The target was CusR, a bacterial transcriptional regulator involved in the response to copper, and the sequence used may represent just one of its domains. The binder was a nanobody of 118 residues. No experimental measurements were used, so every structure and binding effect described here is a computational prediction.

Target: MSLRRSGQTSRLQVDDLVMELTTRKVSRAGQELHLSPICWALLEHLMRASPEPVPRERLESKIWGDEPPDSNTLKVHMHRLRKTVDKPFGRPLIHTLAGVGIQVKAHA

Starting nanobody: QVQLVQSGGGLVQAGGSLRLSCAASVRLDDLPNVGWYRQAPGKQRELVADINRDGVIIYADSGKGRFTISRDNAKNTVYLQMNRLKPEDTAVYYCHAFLNEDLGPGAWGQGTQVTVSS

The two are predicted to dock like this:
Amino acid sequence: MSLRRSGQTSRLQVDDLVMELTTRKVSRAGQELHLSPICWALLEHLMRASPEPVPRERLESKIWGDEPPDSNTLKVHMHRLRKTVDKPFGRPLIHTLAGVGIQVKAHA
Amino acid sequence: QVQLVQSGGGLVQAGGSLRLSCAASVRLDDLPNVGWYRQAPGKQRELVADINRDGVIIYADSGKGRFTISRDNAKNTVYLQMNRLKPEDTAVYYCHAFLNEDLGPGAWGQGTQVTVSS
Repeated sequence: MSLRRSGQTSRLQVDDLVMELTTRKVSRAGQELHLSPICWALLEHLMRASPEPVPRERLESKIWGDEPPDSNTLKVHMHRLRKTVDKPFGRPLIHTLAGVGIQVKAHA
Repeated sequence: QVQLVQSGGGLVQAGGSLRLSCAASVRLDDLPNVGWYRQAPGKQRELVADINRDGVIIYADSGKGRFTISRDNAKNTVYLQMNRLKPEDTAVYYCHAFLNEDLGPGAWGQGTQVTVSS
């Protein structure tokens, strides 16, 4: 695996949602978004896995480690993330799959 | 390694106030988010309040209007001011500092008991 493919990803994109990892900029439909550091980390993890869903437990572990808080804590951050990334735009990219996890995916 | 040392807490009658402190071993400017969580007996930890490096704050509903999170960069300390305390606020309170992905999931303070008697 080349050095560039093995871990030197500088940009993640799903549909019109773009994260520039080096400059830590995120945009949707060309509009720059502002995310808290926790929301940034959640989105980055979701976009790296896209289109595969990520179990809630993995997201929680990423932020809080082995003793995560109750599920309402992740819900608070996911609500803020959706309010920034999806709500102002007509087509949501962040989806909850009941019993499976959370997914960032474009619709065909 | 980031270490968080908590102080404050104790026993107080309902209606009283306490201020919890969380002192970080590094500059607060290097900690993107610091938050307060609480754990009542038999329950999981729940969010109380979080403040990010830019000063943006989240409050959970349980303490909203009564609790105030703040930070003092000169002292590398984050505070939780708790007013009009109720017996339901009885819990062990923990601070947590989020680190970026490269440094791991972050650090927890050691916990501080808050007991509110009627």

Residues are numbered sequentially along each chain, without an antibody numbering scheme. The site combined a largely nonpolar helical patch (Pro37, Ile38, Ala41, Ile63 and Trp64), an acidic loop from Glu67 to Asp70, and a helix bearing Thr73, Val76 and Arg80. Initially, the nanobody's CDR1 and CDR3 met the patch, its framework lay along Trp64 and the loop, and CDR2 reached the Arg80 helix.

## Variant 1: positions 58 and 105

I58Y+P105D produced a large predicted loss against the starting design. In CDR2, Ile58 had rested on the target's Val76 and Arg80, while Pro105 in CDR3 had lain against the target's Gly65. The variant could not be placed reliably. A bulky ring might have crowded the helix, or replacing proline with a charged residue might have unsettled CDR3.

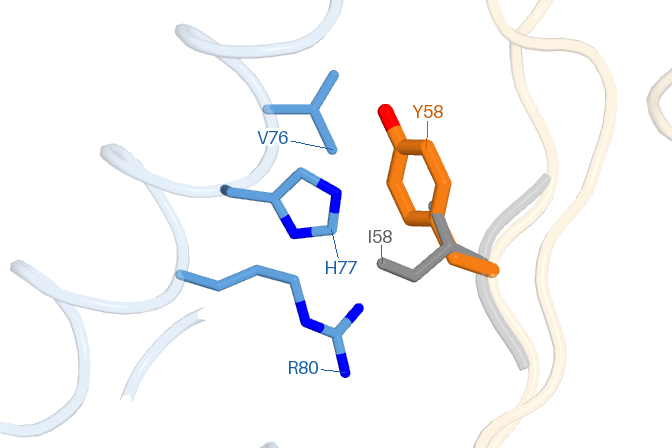
I58Y laid onto the earlier design's pose near the target's Val76, His77 and Arg80, with the old side chain gray, the new one orange and target residues blue. Each close-up shows one of several predicted models, with close polar atoms joined by dashes; some don't hold up in repeat predictions, and the text doesn't count them.

## Variant 2: positions 33 and 52

With N33I+N52S, the result was a predicted loss. Asn33 in CDR1 had touched the target's Ile38, and Asn52 in CDR2 had grazed its Ser36 and Pro37. Although isoleucine might seem a natural partner for Ile38, no dependable binding arrangement emerged to explain the result. The starting design was kept.

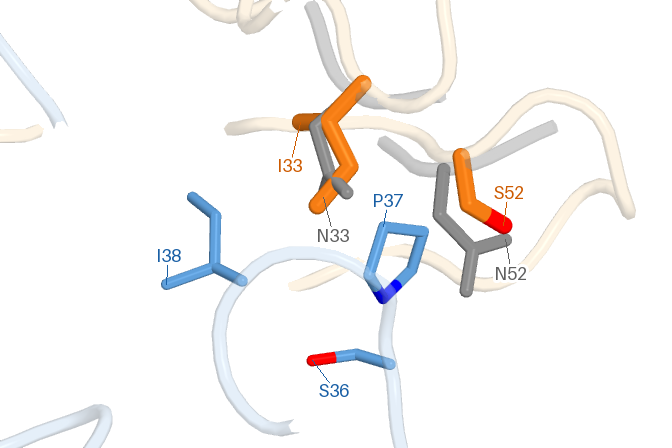
N33I+N52S beside the target's Ser36, Pro37 and Ile38.

## Variant 3: position 58

I58N gave a predicted gain. Asparagine gave up isoleucine's contact with the target's Val76 but stayed against Arg80 and formed a hydrogen bond to it. An amide can accept hydrogen bonds from arginine, which a hydrocarbon cannot, and this probably suited the polar edge of the site. The binder's Asn52 and Trp108 also picked up contacts with the target's Pro37 and Glu67, respectively. This became the best design so far.

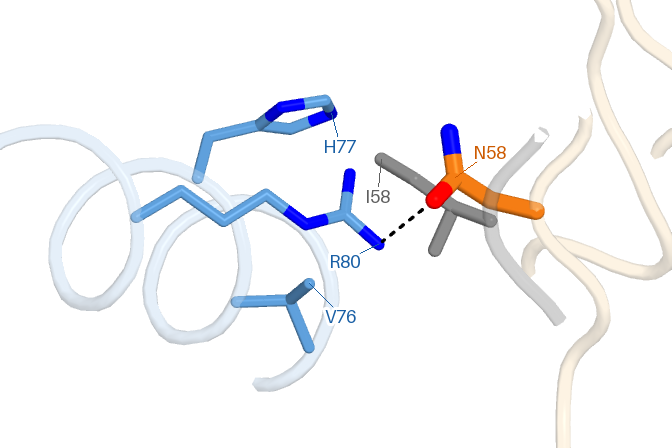
I58N with the target's Val76, His77 and Arg80.

## Variant 4: position 33

A large predicted loss followed N33D. Aspartate lay against the target's Ile38 just as asparagine had, bringing a charge to a nonpolar neighbor without finding a polar partner. Elsewhere, the binder's Glu101 gained a salt bridge to the target's Lys62, but the Asn58 hydrogen bond and some packing on the target's Glu67 disappeared. In this arrangement, the charge may have cost more than it returned.

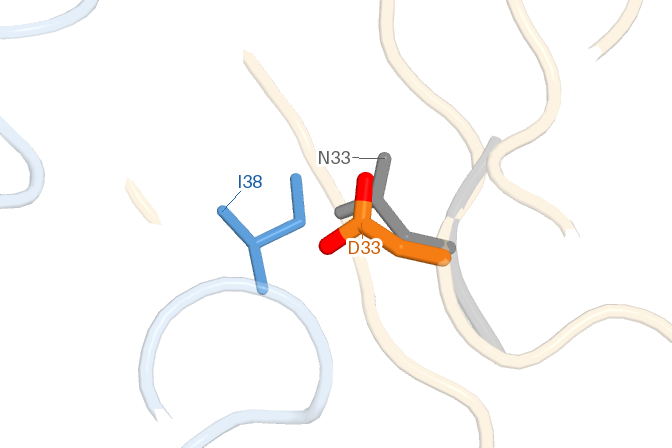
N33D next to the target's Ile38.

## Variant 5: position 98

F98W brought a large predicted loss. Phe98 in CDR3 had nestled among the target's Pro37, Ile38, Ala41 and Ile63. Tryptophan retained three of these partners but no longer reached Ile38. Both side chains are aromatic, so the result suggested that the patch was sensitive to ring size and shape.

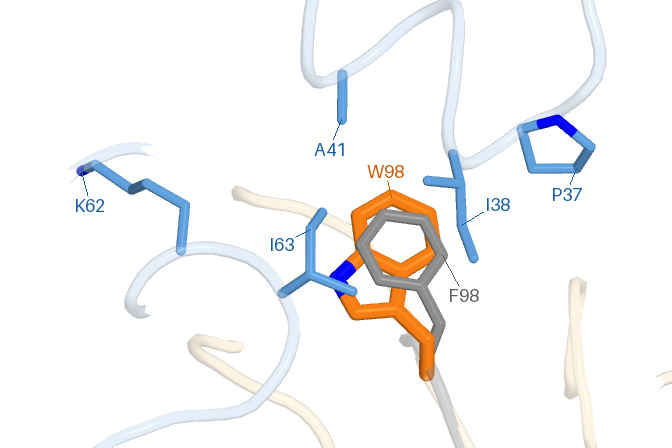
F98W among the target's Pro37, Ile38, Ala41, Lys62 and Ile63.

## Variant 6: positions 52 and 58

The pair N52L+N58S led to a predicted loss. Leucine at binder position 52 touched the target's Ser36 instead of Pro37. Serine at 58 still hydrogen-bonded to the target's Arg80, but the shorter side chain no longer packed against it. A new salt bridge from the binder's Asp50 to Arg80 was evidently insufficient compensation, though neither substitution could be singled out.

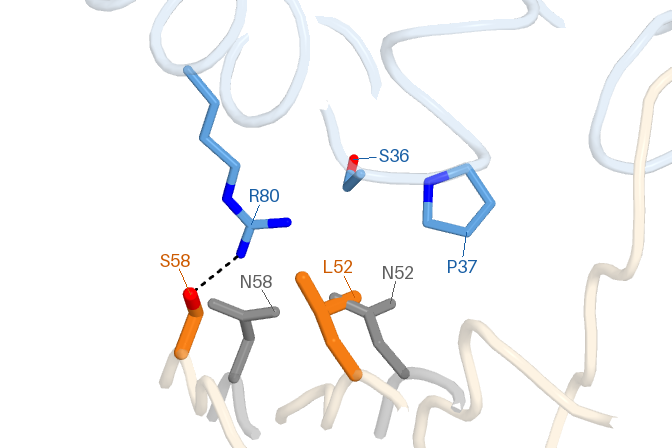
N52L+N58S near the target's Ser36, Pro37 and Arg80.

## Variant 7: positions 52 and 98

For N52W+F98I, the predicted loss was large. The binder's Asn52 and Phe98 had both touched the target's Pro37, and the model gave no trustworthy placement after their replacement. Crowding by tryptophan was one possible cause, and the exchange of a flat ring for branched isoleucine was another.

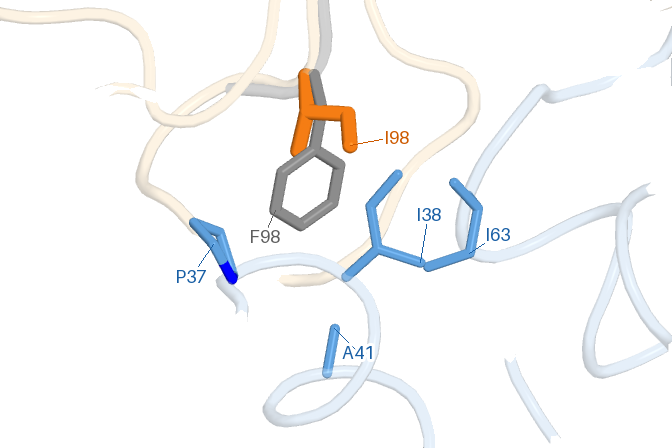
F98I laid onto the earlier design's pose, with the target's Pro37, Ile38, Ala41 and Ile63.

## Variant 8: positions 100 and 104

N100Y+G104F yielded a predicted gain. Neither CDR3 position had made lasting contact with the target. Tyr100 now lay against the target's Arg24, Pro37 and Trp40, whose broad side chains are good partners for an aromatic ring, while Phe104 found no stable partner. The binder's Glu101 also ceased to sit near the like-charged Glu44 of the target. The contacts pointed to tyrosine, although an indirect contribution from Phe104 remained possible. Both substitutions joined Asn58 in the best design so far.

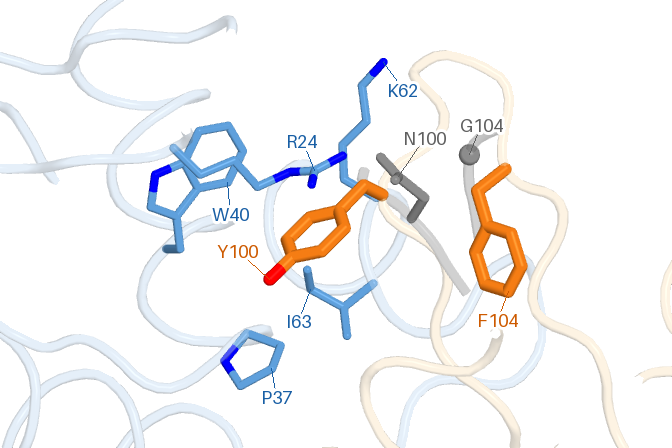
N100Y+G104F with the target's Arg24, Pro37, Trp40, Lys62 and Ile63.

## Variant 9: position 100

Y100R resulted in a large predicted loss. Arginine only brushed the target's Arg24 and abandoned the contacts that tyrosine had made with Pro37 and Trp40. Removing the ring and placing a positive charge near another arginine probably both hurt. This single substitution showed that position 100 mattered in the model.

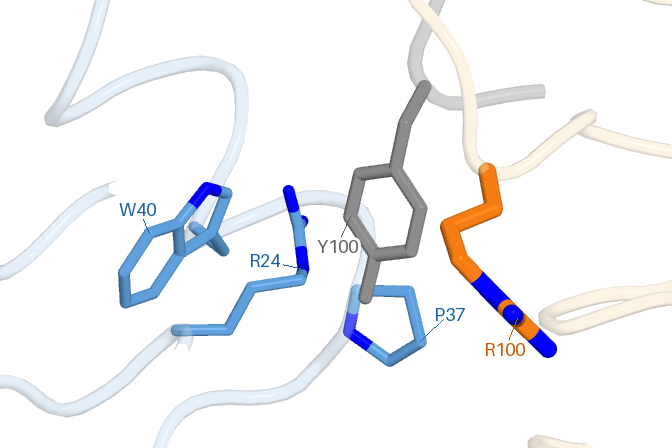
Y100R near the target's Arg24, Pro37 and Trp40.

## Variant 10: positions 33 and 99

N33D+L99W delivered a predicted gain. The nanobody shifted on the target, and Asp33 went beyond asparagine's simple contact with Ile38: it hydrogen-bonded to the target's Ser36 and the Ile38 backbone, and packed on Pro37 and Ile38. A carboxylate is well suited to the start of a helix, where backbone NH groups lack partners. Trp99 in CDR3 only skimmed the target's Pro37, where leucine had made no lasting contact.

In the new position, the binder's Asp50 formed a salt bridge with the target's Arg80, while Asn58 lost its hydrogen bond there. Since N33D alone had fared poorly in an earlier background, its value apparently depended on Trp99, the intervening CDR3 substitutions, or both. The pair was carried forward into the best design so far.

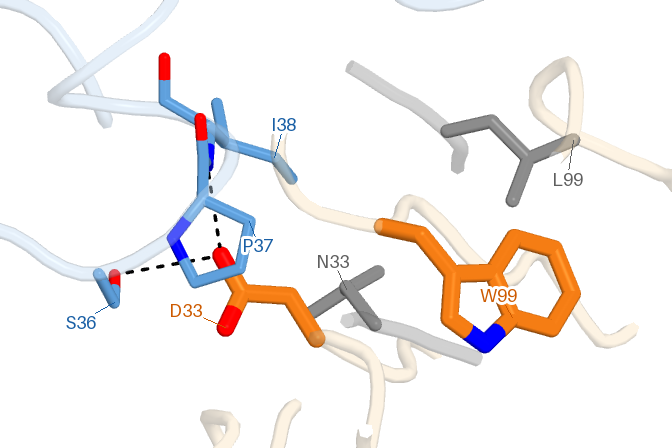
N33D+L99W beside the target's Ser36, Pro37 and Ile38.

## Variant 11: position 33

D33W incurred a large predicted loss. The binder's Asp33 had hydrogen-bonded to the target's Ser36 and Ile38 backbone, and with tryptophan the complex had no well-defined arrangement. The indole could not accept those bonds and was probably too large for the space.

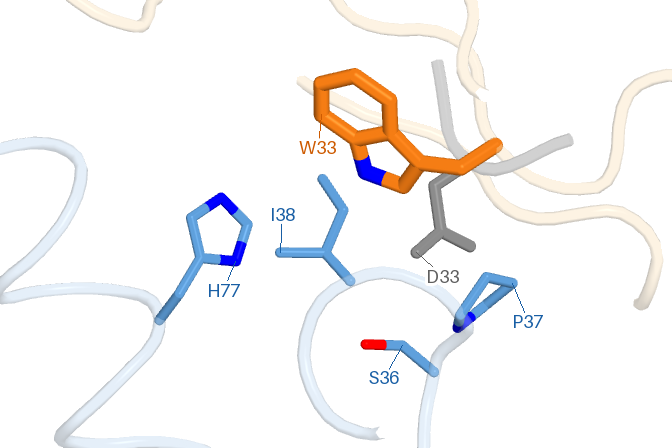
D33W with the target's Ser36, Pro37, Ile38 and His77.

## Variant 12: positions 53 and 100

The outcome of R53L+Y100V was a large predicted loss. Arg53 in CDR2 had rested on the target's Pro37. Since the shift, Tyr100 had covered the target's Arg24, Ser36, Pro37 and Trp40 and hydrogen-bonded to the Leu35 backbone. The variant's placement was uncertain. Valine lacked tyrosine's reach and hydroxyl group, but losing Arg53 might also have contributed.

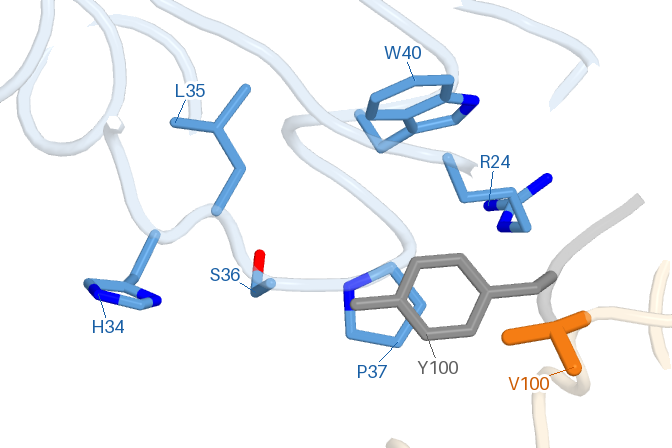
Y100V near the target's Arg24, His34, Leu35, Ser36, Pro37 and Trp40.

## Variant 13: positions 33 and 101

D33N+E101S also registered a large predicted loss. Restored to binder position 33, asparagine touched only the target's Ile38, without either of aspartate's hydrogen bonds. The nanobody moved, and its Asp50 parted from the target's Arg80. Neither glutamate nor serine at CDR3 position 101 held a steady contact, so position 33 was the likelier cause, although it was not changed alone.

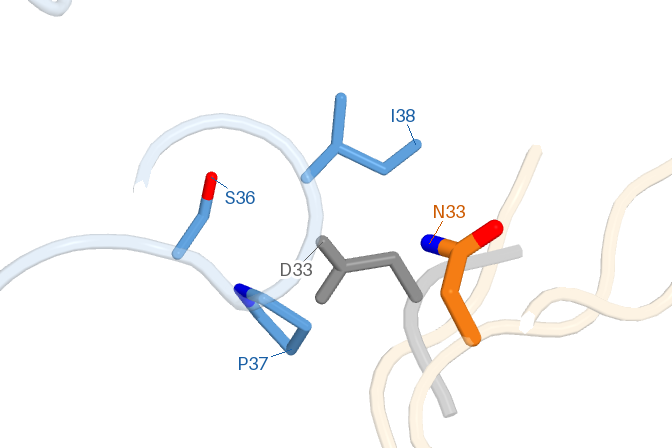
D33N beside the target's Ser36, Pro37 and Ile38.

## Variant 14: position 53

Reversing a charge with R53E caused a large predicted loss. The binder's Arg53 had packed on the target's Pro37, whereas glutamate found no lasting partner. Neighboring Asn52 and Asp54 also lost packing on the target's Ser36 and His34, respectively. Arginine's long side chain may have steadied CDR2, and a new negative charge beside Asp54 may have disturbed it.

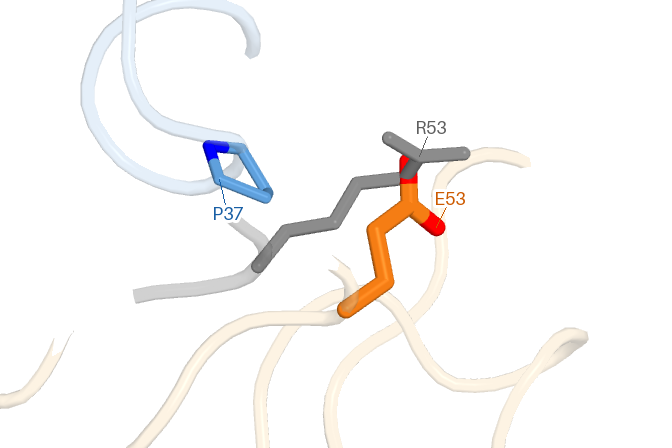
R53E near the target's Pro37.

## Variant 15: positions 30 and 98

From D30Y+F98S came a large predicted loss. Asp30 in CDR1 had formed a salt bridge with the target's Arg24, and Phe98 had filled the nonpolar patch. No reliable complex was obtained. Tyrosine removed the complementary charge and serine removed most of the packing surface, so either could have been responsible.

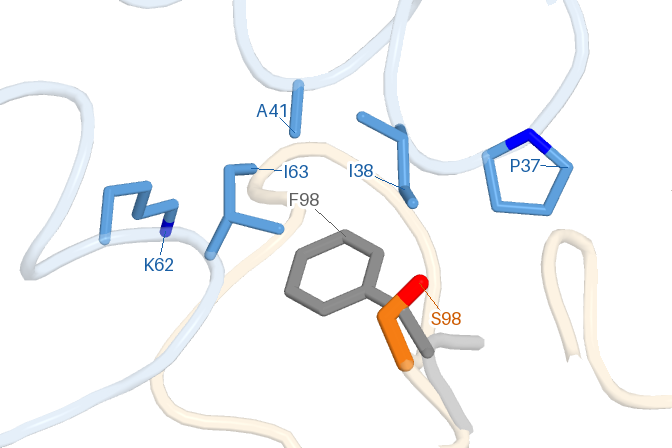
F98S laid onto the earlier design's pose among the target's Pro37, Ile38, Ala41, Lys62 and Ile63.

## Variant 16: positions 30 and 33

D30S+D33S showed a large predicted loss. The binder's Ser30 did not maintain the link to the target's Arg24, and Ser33 scarcely reached Pro37, forming neither of aspartate's hydrogen bonds. The binder's Asp50 again lost its salt bridge to the target's Arg80. Small neutral hydroxyls apparently could not replace this pair of carboxylates.

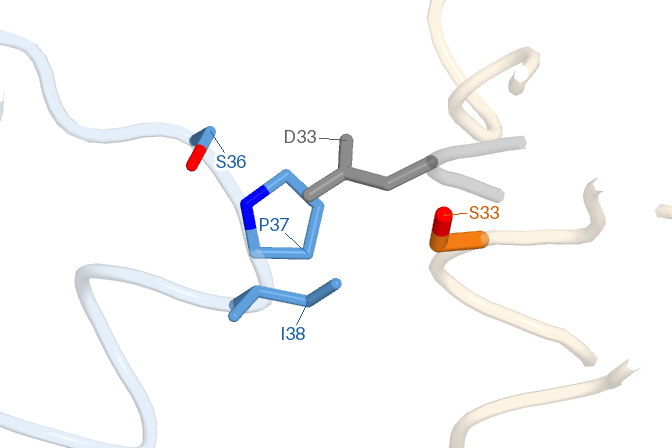
D33S with the target's Ser36, Pro37 and Ile38.

## The resulting design

The best design overall was variant 10, carrying N33D+I58N+L99W+N100Y+G104F. It showed a large predicted gain over the start, and its interface was modelled with confidence.

Final nanobody: QVQLVQSGGGLVQAGGSLRLSCAASVRLDDLPDVGWYRQAPGKQRELVADINRDGVINYADSGKGRFTISRDNAKNTVYLQMNRLKPEDTAVYYCHAFWYEDLFPGAWGQGTQVTVSS

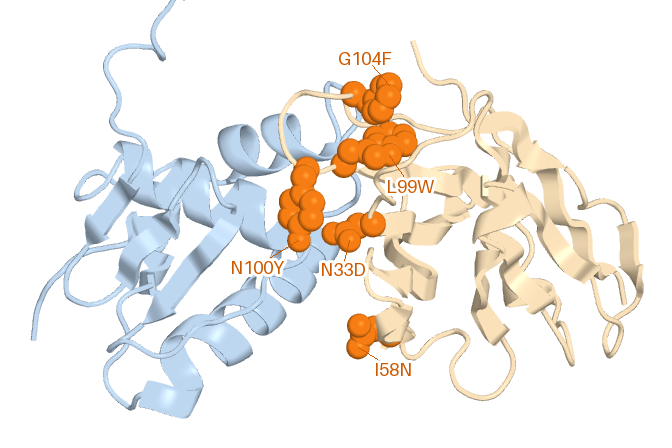
The whole final complex, with the target pale blue, the binder pale orange and the side chains that differ from the start as orange spheres.

The predictions favored two aromatic residues in CDR3: phenylalanine at 98 on the target's Pro37, Ile38, Ala41 and Ile63, and tyrosine at 100 across its Arg24, Pro37 and Trp40. Around them, they favored aspartate at binder position 33 beside the target's Ser36 and Ile38 backbone, though only in the later background. Arginine suited binder position 53, against the target's Pro37, and asparagine suited 58, against its Arg80.

Binder aspartates at 30 and 50 paired with the target's Arg24 and Arg80, while the binder's Tyr37, Arg45, His96 and Trp108 held the target's stretch from Ile63 to Asp70. None of these was tested alone, nor were Trp99 and Phe104, which made little or no direct contact.

The predictions argued against tryptophan at binder position 33 or 98, arginine at 100 and glutamate at 53. Smaller replacements for the two aromatic rings or the CDR1 aspartates also fared poorly, although these were tried only in pairs.